How does a small helical protein make a partner of a surface that mixes flexible, positively charged side chains with aromatic rings and exposed backbone? Each asks for different chemistry, and one binder has to supply it all. Our target is a bacterial GIY-YIG domain-containing protein, possibly just one domain of it, and our binder has 69 residues. Every structure and binding outcome here is a prediction, with no experimental measurement behind it.

Here is the target: MERGGCVYIITNYNNTTFYTGVTSDIQSRIYEHINHTHEHAFSKRYKLSKLVYYKFYPSIEEAINEEKRIKGGSRLKKITLIETLNPRWEDLYQKEVKHW

And here is the starting binder: SEEEREIDEERAAAVKEFLENMEALRKLARKASGEARAEILEIAQVMREGFVYDLRRYRLLREAARRRQ

This is the structural model for those sequences.
């Protein structure tokens, strides 16, 4: 496994459904979500690919533990976490991550 | 095994997240009609199908972990 890890949350355009994940390469992982959603989506409005939260951890073990905690937490906890760091619900991949 | 337990924990978290997503979609569908409702139900179906694949992956990972123990 690669060192370090990134916990992230992606959602659809309307911020209705959430997917919590963990990766060692956030740029590549979100690109994959964008492509997989395109291949399988029947509705453009509900594609699950908008990056609304990410956080880096010094070790992959810590990132994995936090991903489990966040994924298994309540919907309200996810919304609160997102709004603390990204109150405008911007697409952080388009704004930041893809330009790294 | 410890590895099997970690896989089971991840699967349980994924189930909870999926169920909460489906509840959110169900609430939206109840308030929608016509084309908007059909789109919401279509997305719910796509997500159910994707989650079936996720559950199969967890099972395969768990079987692999058992063999390593």
């Amino acid at each position: 496994m690669e060192r370090g890890g990134c916990v992230y949350i992606i959602t659809n355009y309307n911020n209705t459904t959430f997917y919590t994940g963990v990766t060692s390469d956030i740029q590549s992982r979100i690109y994959e979500h964008i492509n997989h959603t395109h291949e399988h989506a029947f509705s453009k409005r509900y594609k699950l690919s908008k990056l609304v939260y990410y956080k880096f951890y010094p070790s992959i073990e810590e990132a994995i533990n936090e991903e489990k905690r966040i994924k298994g937490g309540s919907r309200l906890k996810k919304i609160t976490l997102i709004e603390t760091l990204n109150p405008r619900w911007e697409d952080l991949y388009q704004k930041e991550v893809k330009h790294w | 095994s410890e590895e099997e337990r970690e896989i089971d924990e991840e699967r349980a978290a994924a189930v909870k997240e999926f169920l909460e997503n489906m509840e959110a979609l169900r609430k939206l569908a109840r308030k929608a009609s016509g084309e908007a409702r059909a789109e919401i139900l279509e997305i719910a179906q796509v997500m159910r199908e994707g989650f079936v694949y996720d559950l199969r992956r967890y099972r395969l990972l768990r079987e692999a972990a058992r063999r390593r123990q």

The binder's first helix runs past target Lys68, Lys71 and Arg75 and the strand from Phe18 to Thr20. Its second helix faces target Phe42 and Tyr46. Each round mutates the best design so far, which we call the parent.

We begin on the first helix, with binder Ala14 to Ser. The alanine only grazes target Lys71. The calculation favors this mutation, so Ser14 joins the parent. Serine grazes the same lysine, while binder Glu17 loses its contact with target Phe18. These contacts do not explain the gain.

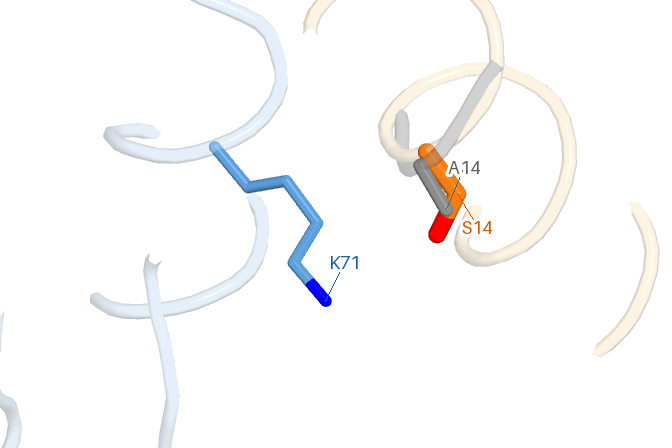
Binder Ala14 to Ser beside target Lys71, with the old side chain gray, the new one orange and the target blue. In every panel, a dashed line is a polar contact in that particular model; the text counts only contacts that most of the models share.

Round two takes us to the second helix and binder Val46 to Tyr. In this parent, the valine rests against target His40. The modelled interface deteriorates sharply. Tyrosine reaches target Phe42 and Lys47, and binder Met47 picks up target Leu48, so new contacts alone are no guarantee. The ring may be too bulky for the helix to sit comfortably. We keep valine.

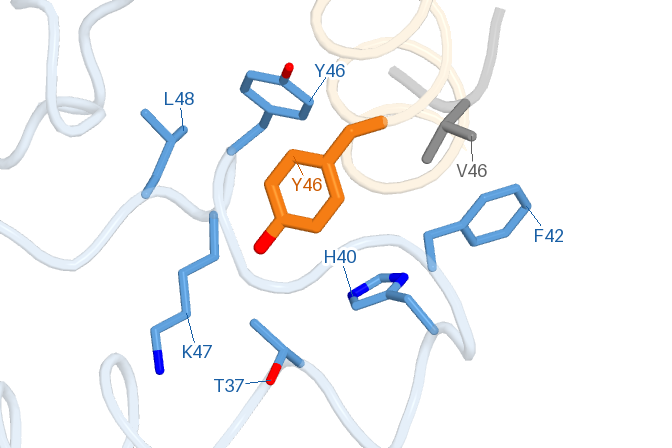
Binder Val46 to Tyr, with target His40, Phe42, Lys47 and Leu48.

Round three combines binder Ala13 to Glu with Glu42 to Val. The alanine lies against target Lys71, and the glutamate against target Phe42. The pair scores far below the parent. No reliable binding arrangement emerges, so we have no new contacts to read and cannot divide the blame.

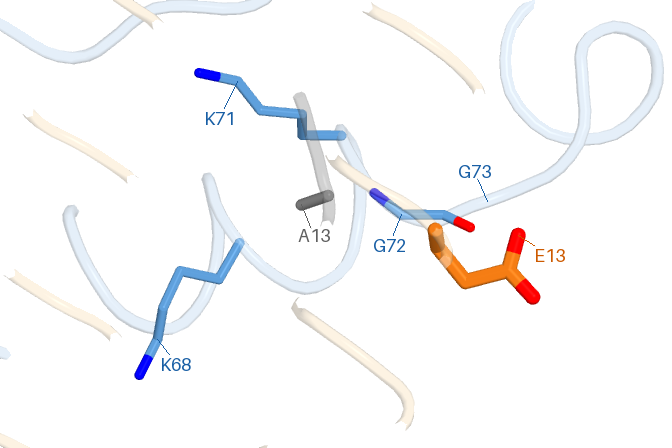
Binder Ala13 to Glu, near target Lys68, Lys71 and Gly72.

In round four we have binder Lys16 to Gln and Asp54 to Glu. The lysine touches target Gly72 and hydrogen-bonds to its backbone; the aspartate has no lasting target contact. Together they are predicted to boost binding, and both carry forward. Gln16 stays against Gly72 without the hydrogen bond, and Glu54 remains unengaged. Removing a positive charge near a lysine-rich surface may help, though neither mutation is tested alone.

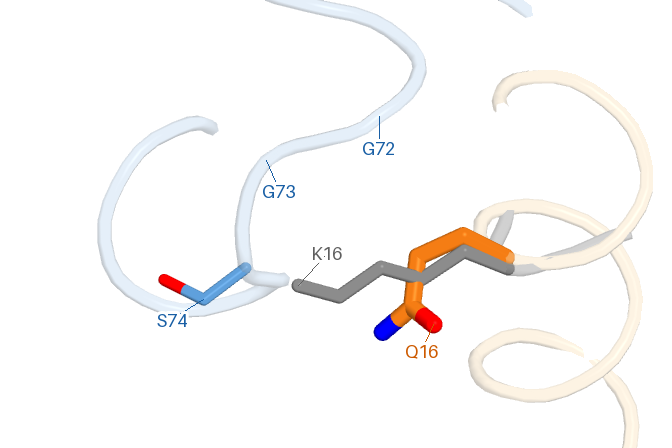
Binder Lys16 to Gln, beside target Gly72, Gly73 and Ser74.

Round five is binder Ile43 to Phe. The isoleucine nestles against two target rings, Phe42 and Tyr46. The calculation strongly disfavors the swap. Phenylalanine keeps Tyr46 but trades Phe42 for target Thr17, and binder Leu28 loses target Thr16. A broad, flat ring probably fits this spot less well than a compact, branched side chain.

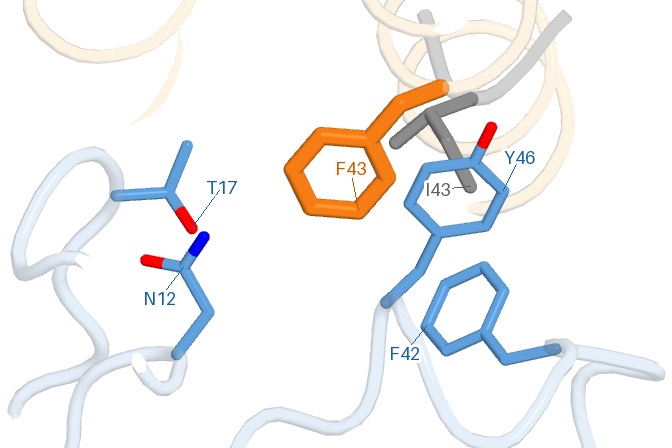
Binder Ile43 to Phe, among target Thr17, Phe42 and Tyr46.

For round six, consider binder Glu10 to Leu, where the glutamate just brushes target Lys68. This variant scores below the parent. Leucine lies along target Lys68 and Lys71, and binder Glu6 gains a salt bridge to Lys68. Presumably that does not repay the loss of a negative charge near two lysines, since charges attract even without close contact.

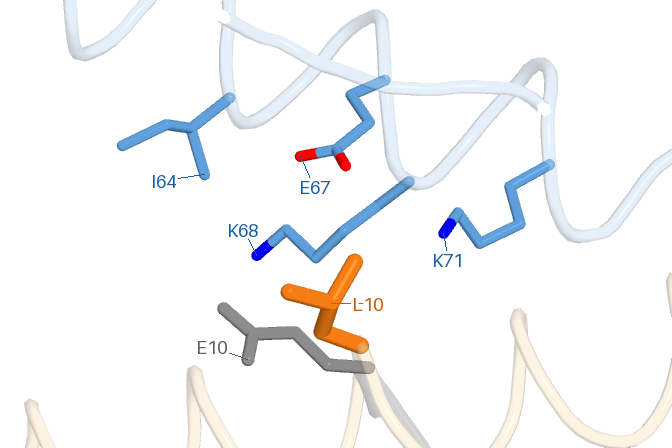
Binder Glu10 to Leu, with target Ile64, Glu67, Lys68 and Lys71.

Round seven pairs binder Ala13 to Met with Ile43 to Asn. The alanine contacts target Lys71, and the isoleucine target Phe42 and Tyr46. Predicted binding is greatly diminished. Met13 extends to Gly72 as well as Lys71 on the target, while Asn43 retains only Tyr46. A polar amide is plausibly a poor partner for those rings, but the methionine could contribute too.

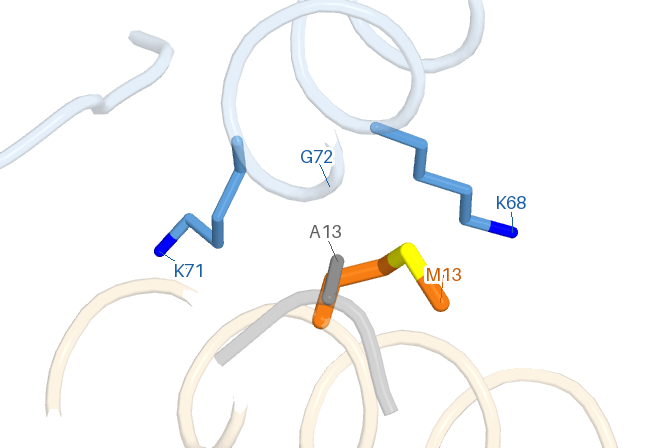
Binder Ala13 to Met, near target Lys68, Lys71 and Gly72.

Round eight brings binder Ile40 to Arg and Glu42 to Asp. The isoleucine skims target Tyr46, and in this parent the glutamate has no consistent partner. The combination is predicted to be very harmful. Yet Asp42 forms a salt bridge with target Arg45, and binder Val46 gains target Tyr46. Arg40 finds no stable contact. Perhaps its charge is unwelcome or it disturbs the binder's own packing; the contacts do not settle it.

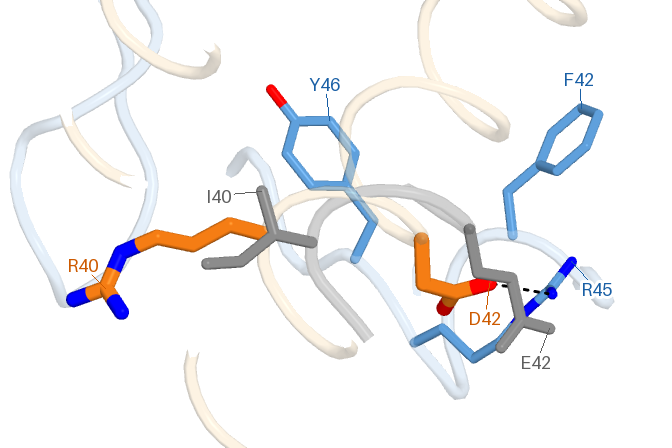
Binder Ile40 to Arg and Glu42 to Asp, with target Phe42, Arg45 and Tyr46.

Round nine tries binder Glu39 to Val. The glutamate makes a salt bridge with target Arg45 and leans on target Tyr46. The result falls far below the parent in the calculation. Valine still touches the tyrosine but cannot pair with the arginine, which suggests that the carboxylate matters here.

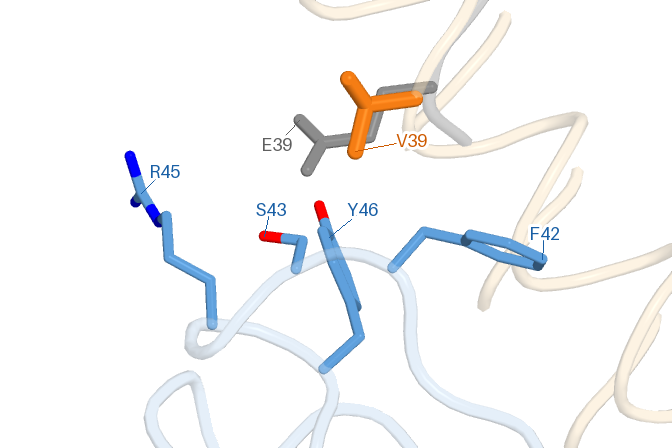
Binder Glu39 to Val, with target Phe42, Ser43, Arg45 and Tyr46.

In round ten, the mutations are binder Asn21 to His and Glu42 to Arg. The asparagine touches target Thr17 and hydrogen-bonds to the backbone of target Phe18; the glutamate has no regular contact. The modelled interface deteriorates badly, and the binder docks differently. His21 now meets target Phe42 and Tyr46. Arg42 hydrogen-bonds to the backbone of target Thr20 and presses against the like-charged target Lys71. Losing the asparagine's bond may let the binder shift, although either mutation could be responsible.

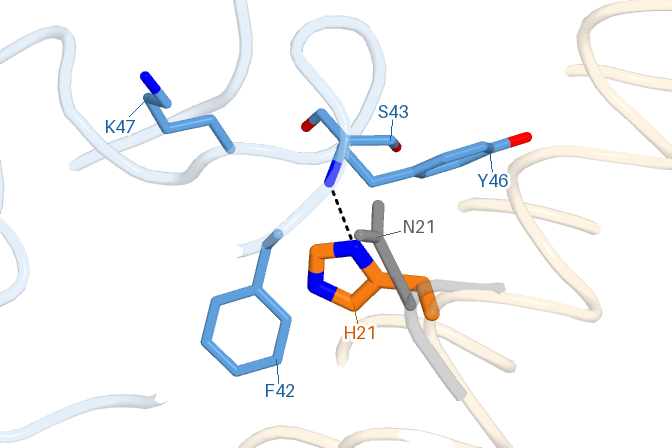
Binder Asn21 to His, with the parent overlaid on the variant, near target Phe42, Ser43 and Tyr46.

Round eleven is binder Glu39 to Met, again replacing the partner of target Arg45 and Tyr46. It is strongly disfavored by the calculation. Methionine holds on to neither. With both a short and a long hydrophobic replacement faring poorly, the likely common cause is the missing acidic group.

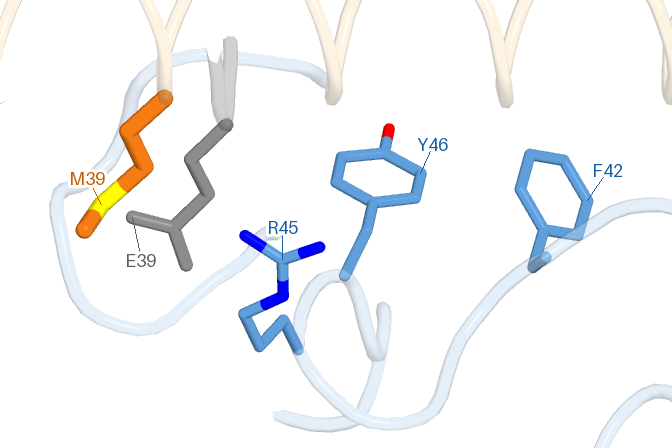
Binder Glu39 to Met, with target Phe42, Arg45 and Tyr46.

Round twelve joins binder Ala13 to Ile with Asn21 to Asp. The alanine sits against target Lys71, while the asparagine engages target Thr17 and the Phe18 backbone. This design scores far below the parent and adopts a different placement. Ile13 just reaches target Arg45, and Asp21 contacts target Phe42 and hydrogen-bonds to target Ser43, both side chain and backbone. Aspartate lacks asparagine's side-chain hydrogen-bond donor, which may matter, but so may the bulk of isoleucine.

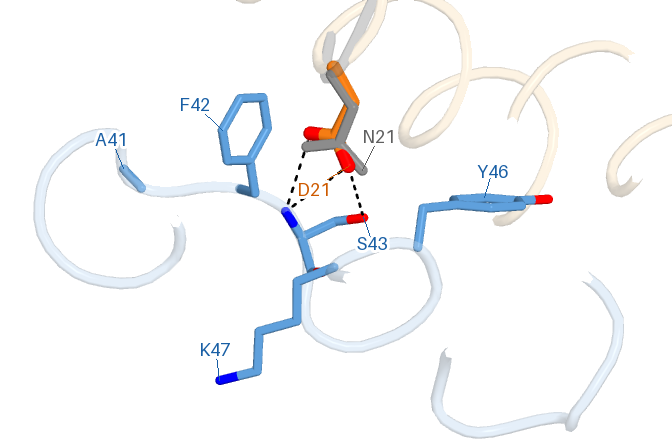
Binder Asn21 to Asp, with the parent overlaid on the variant, near target Phe42, Ser43 and Tyr46.

Round thirteen changes binder Glu6 to Lys and Glu17 to Tyr. Glu6 lightly touches target Lys68. Glu17 lies among target Tyr19, Thr20, Lys71 and Lys78, hydrogen-bonding to the threonine's backbone and side chain. The mutations are predicted to diminish binding severely, and no trustworthy complex appears. Tyrosine probably cannot reproduce that network, and the added lysine may repel the target.

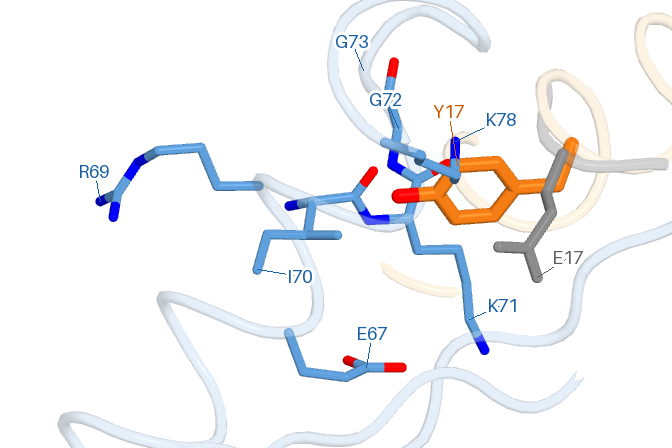
Binder Glu17 to Tyr, superimposed on the parent's placement, near target Lys71, Gly72 and Lys78.

In round fourteen we take binder Glu17 to Gln and Glu20 to Lys. Glu17 has the network we just saw, and Glu20 rests against target Arg75. The calculation heavily disfavors the pair and cannot place the binder with confidence. Glutamine nearly preserves glutamate's shape, so I suspect the shift toward positive charge, without knowing which position matters more.

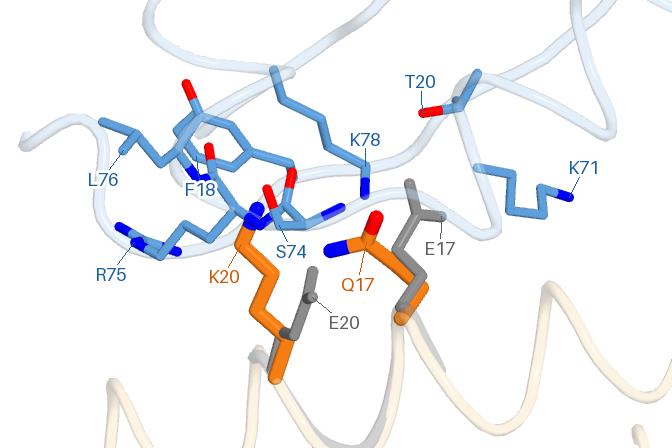
Binder Glu17 to Gln and Glu20 to Lys, superimposed on the parent's placement, near target Thr20, Arg75 and Lys78.

Round fifteen takes binder Glu20 to Asp and Gln45 to Arg. The glutamate contacts target Arg75, and the glutamine has no persistent partner. The modelled interface improves, and both mutations enter the parent. Asp20 stays against Arg75 and adds a hydrogen bond to its backbone, while the binder's Arg45 remains unengaged. The shorter acid may position its carboxylate better, though we cannot credit it separately.

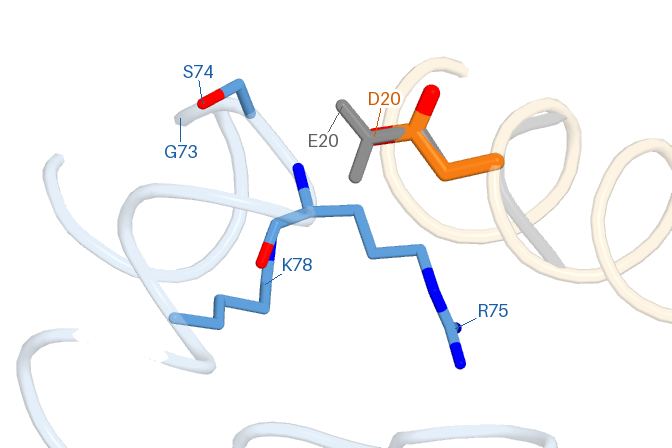
Binder Glu20 to Asp, with target Gly73, Ser74, Arg75 and Lys78.

Round sixteen combines binder Gln16 to Lys with Val46 to Phe. The glutamine touches target Gly72, and the valine now touches target Phe42. The variant scores far below its parent. Lys16 keeps Gly72, and Phe46 moves to target Ser43. Elsewhere, binder Asp20 loses target Arg75 altogether, and binder Glu39 loses a hydrogen bond it has been making to Ser43. Crowding by the ring would echo round two, but the restored positive charge may also cost something.

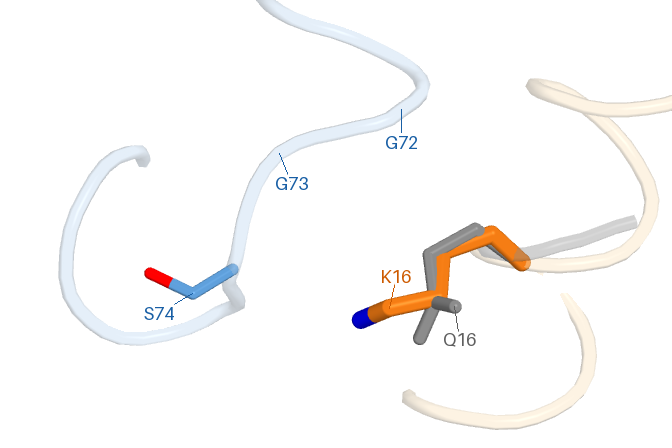
Binder Gln16 to Lys, beside target Gly72, Gly73 and Ser74.

Round seventeen is binder Glu10 to Ala with Asn21 to Thr. The glutamate lies against target Lys68, and the asparagine contacts target Thr17 and bonds to the Phe18 backbone. The pair is predicted to be highly harmful, leaving no dependable binding geometry. Threonine may be too short to make that bond, and the lost negative charge may add to the damage.

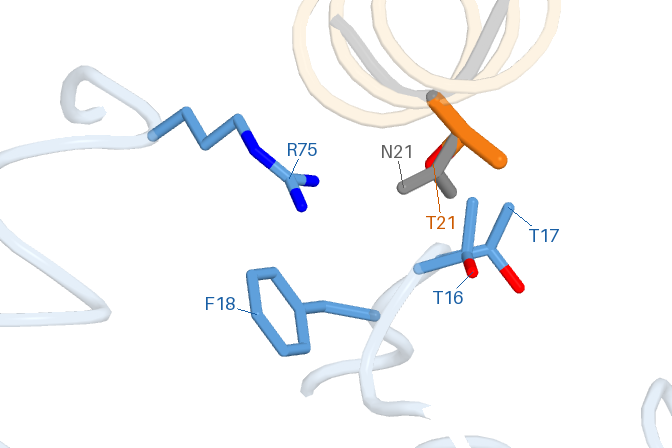
Binder Asn21 to Thr, superimposed on the parent's placement, near target Thr16, Thr17 and Phe18.

So the best design is the one from round fifteen, which scores far above the start and has a confidently predicted interface. It carries binder Ala14 to Ser, Lys16 to Gln, Glu20 to Asp, Gln45 to Arg and Asp54 to Glu.

Here is its sequence: SEEEREIDEERAASVQEFLDNMEALRKLARKASGEARAEILEIARVMREGFVYELRRYRLLREAARRRQ

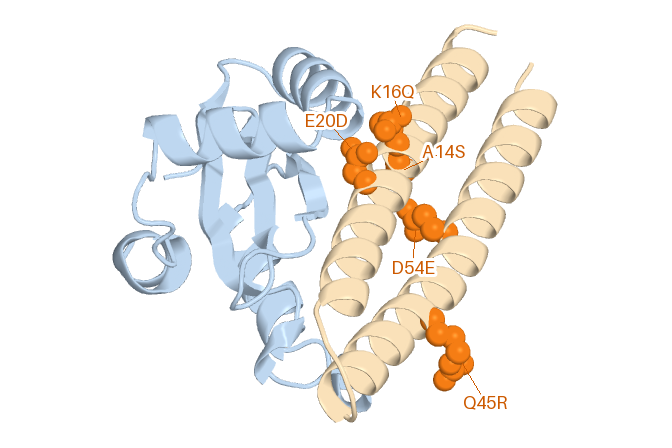
The final complex, with the target pale blue, the binder pale orange and the side chains that differ from the start as orange spheres.

What, then, does this target want? Along the binder's first helix, the predictions favor acids facing the positive surface: Glu9 and Glu10 at target Lys68, Glu17 at target Thr20 and Lys78, and Asp20 at target Arg75. They favor binder Asn21 bonding to the target's Phe18 backbone, with a small Ala13 and a neutral Gln16 on the same helix. Much of that evidence comes from paired mutations, and Glu9 is never varied.

On the binder's second helix, they favor modest, branched hydrophobic residues, Ile43 and Val46, against the target's Phe42 and Tyr46 patch, with Glu39 offering a carboxylate to target Arg45 or Ser43. Binder Leu25, Leu28 and Met47 add further packing, though they too are untested.

The predictions argue against aromatic rings at binder positions 43 and 46, hydrophobic replacements for the acids at 10 and 39, and added positive charge opposite the target's lysines. In these models, matching charge and size counts for more than adding contacts.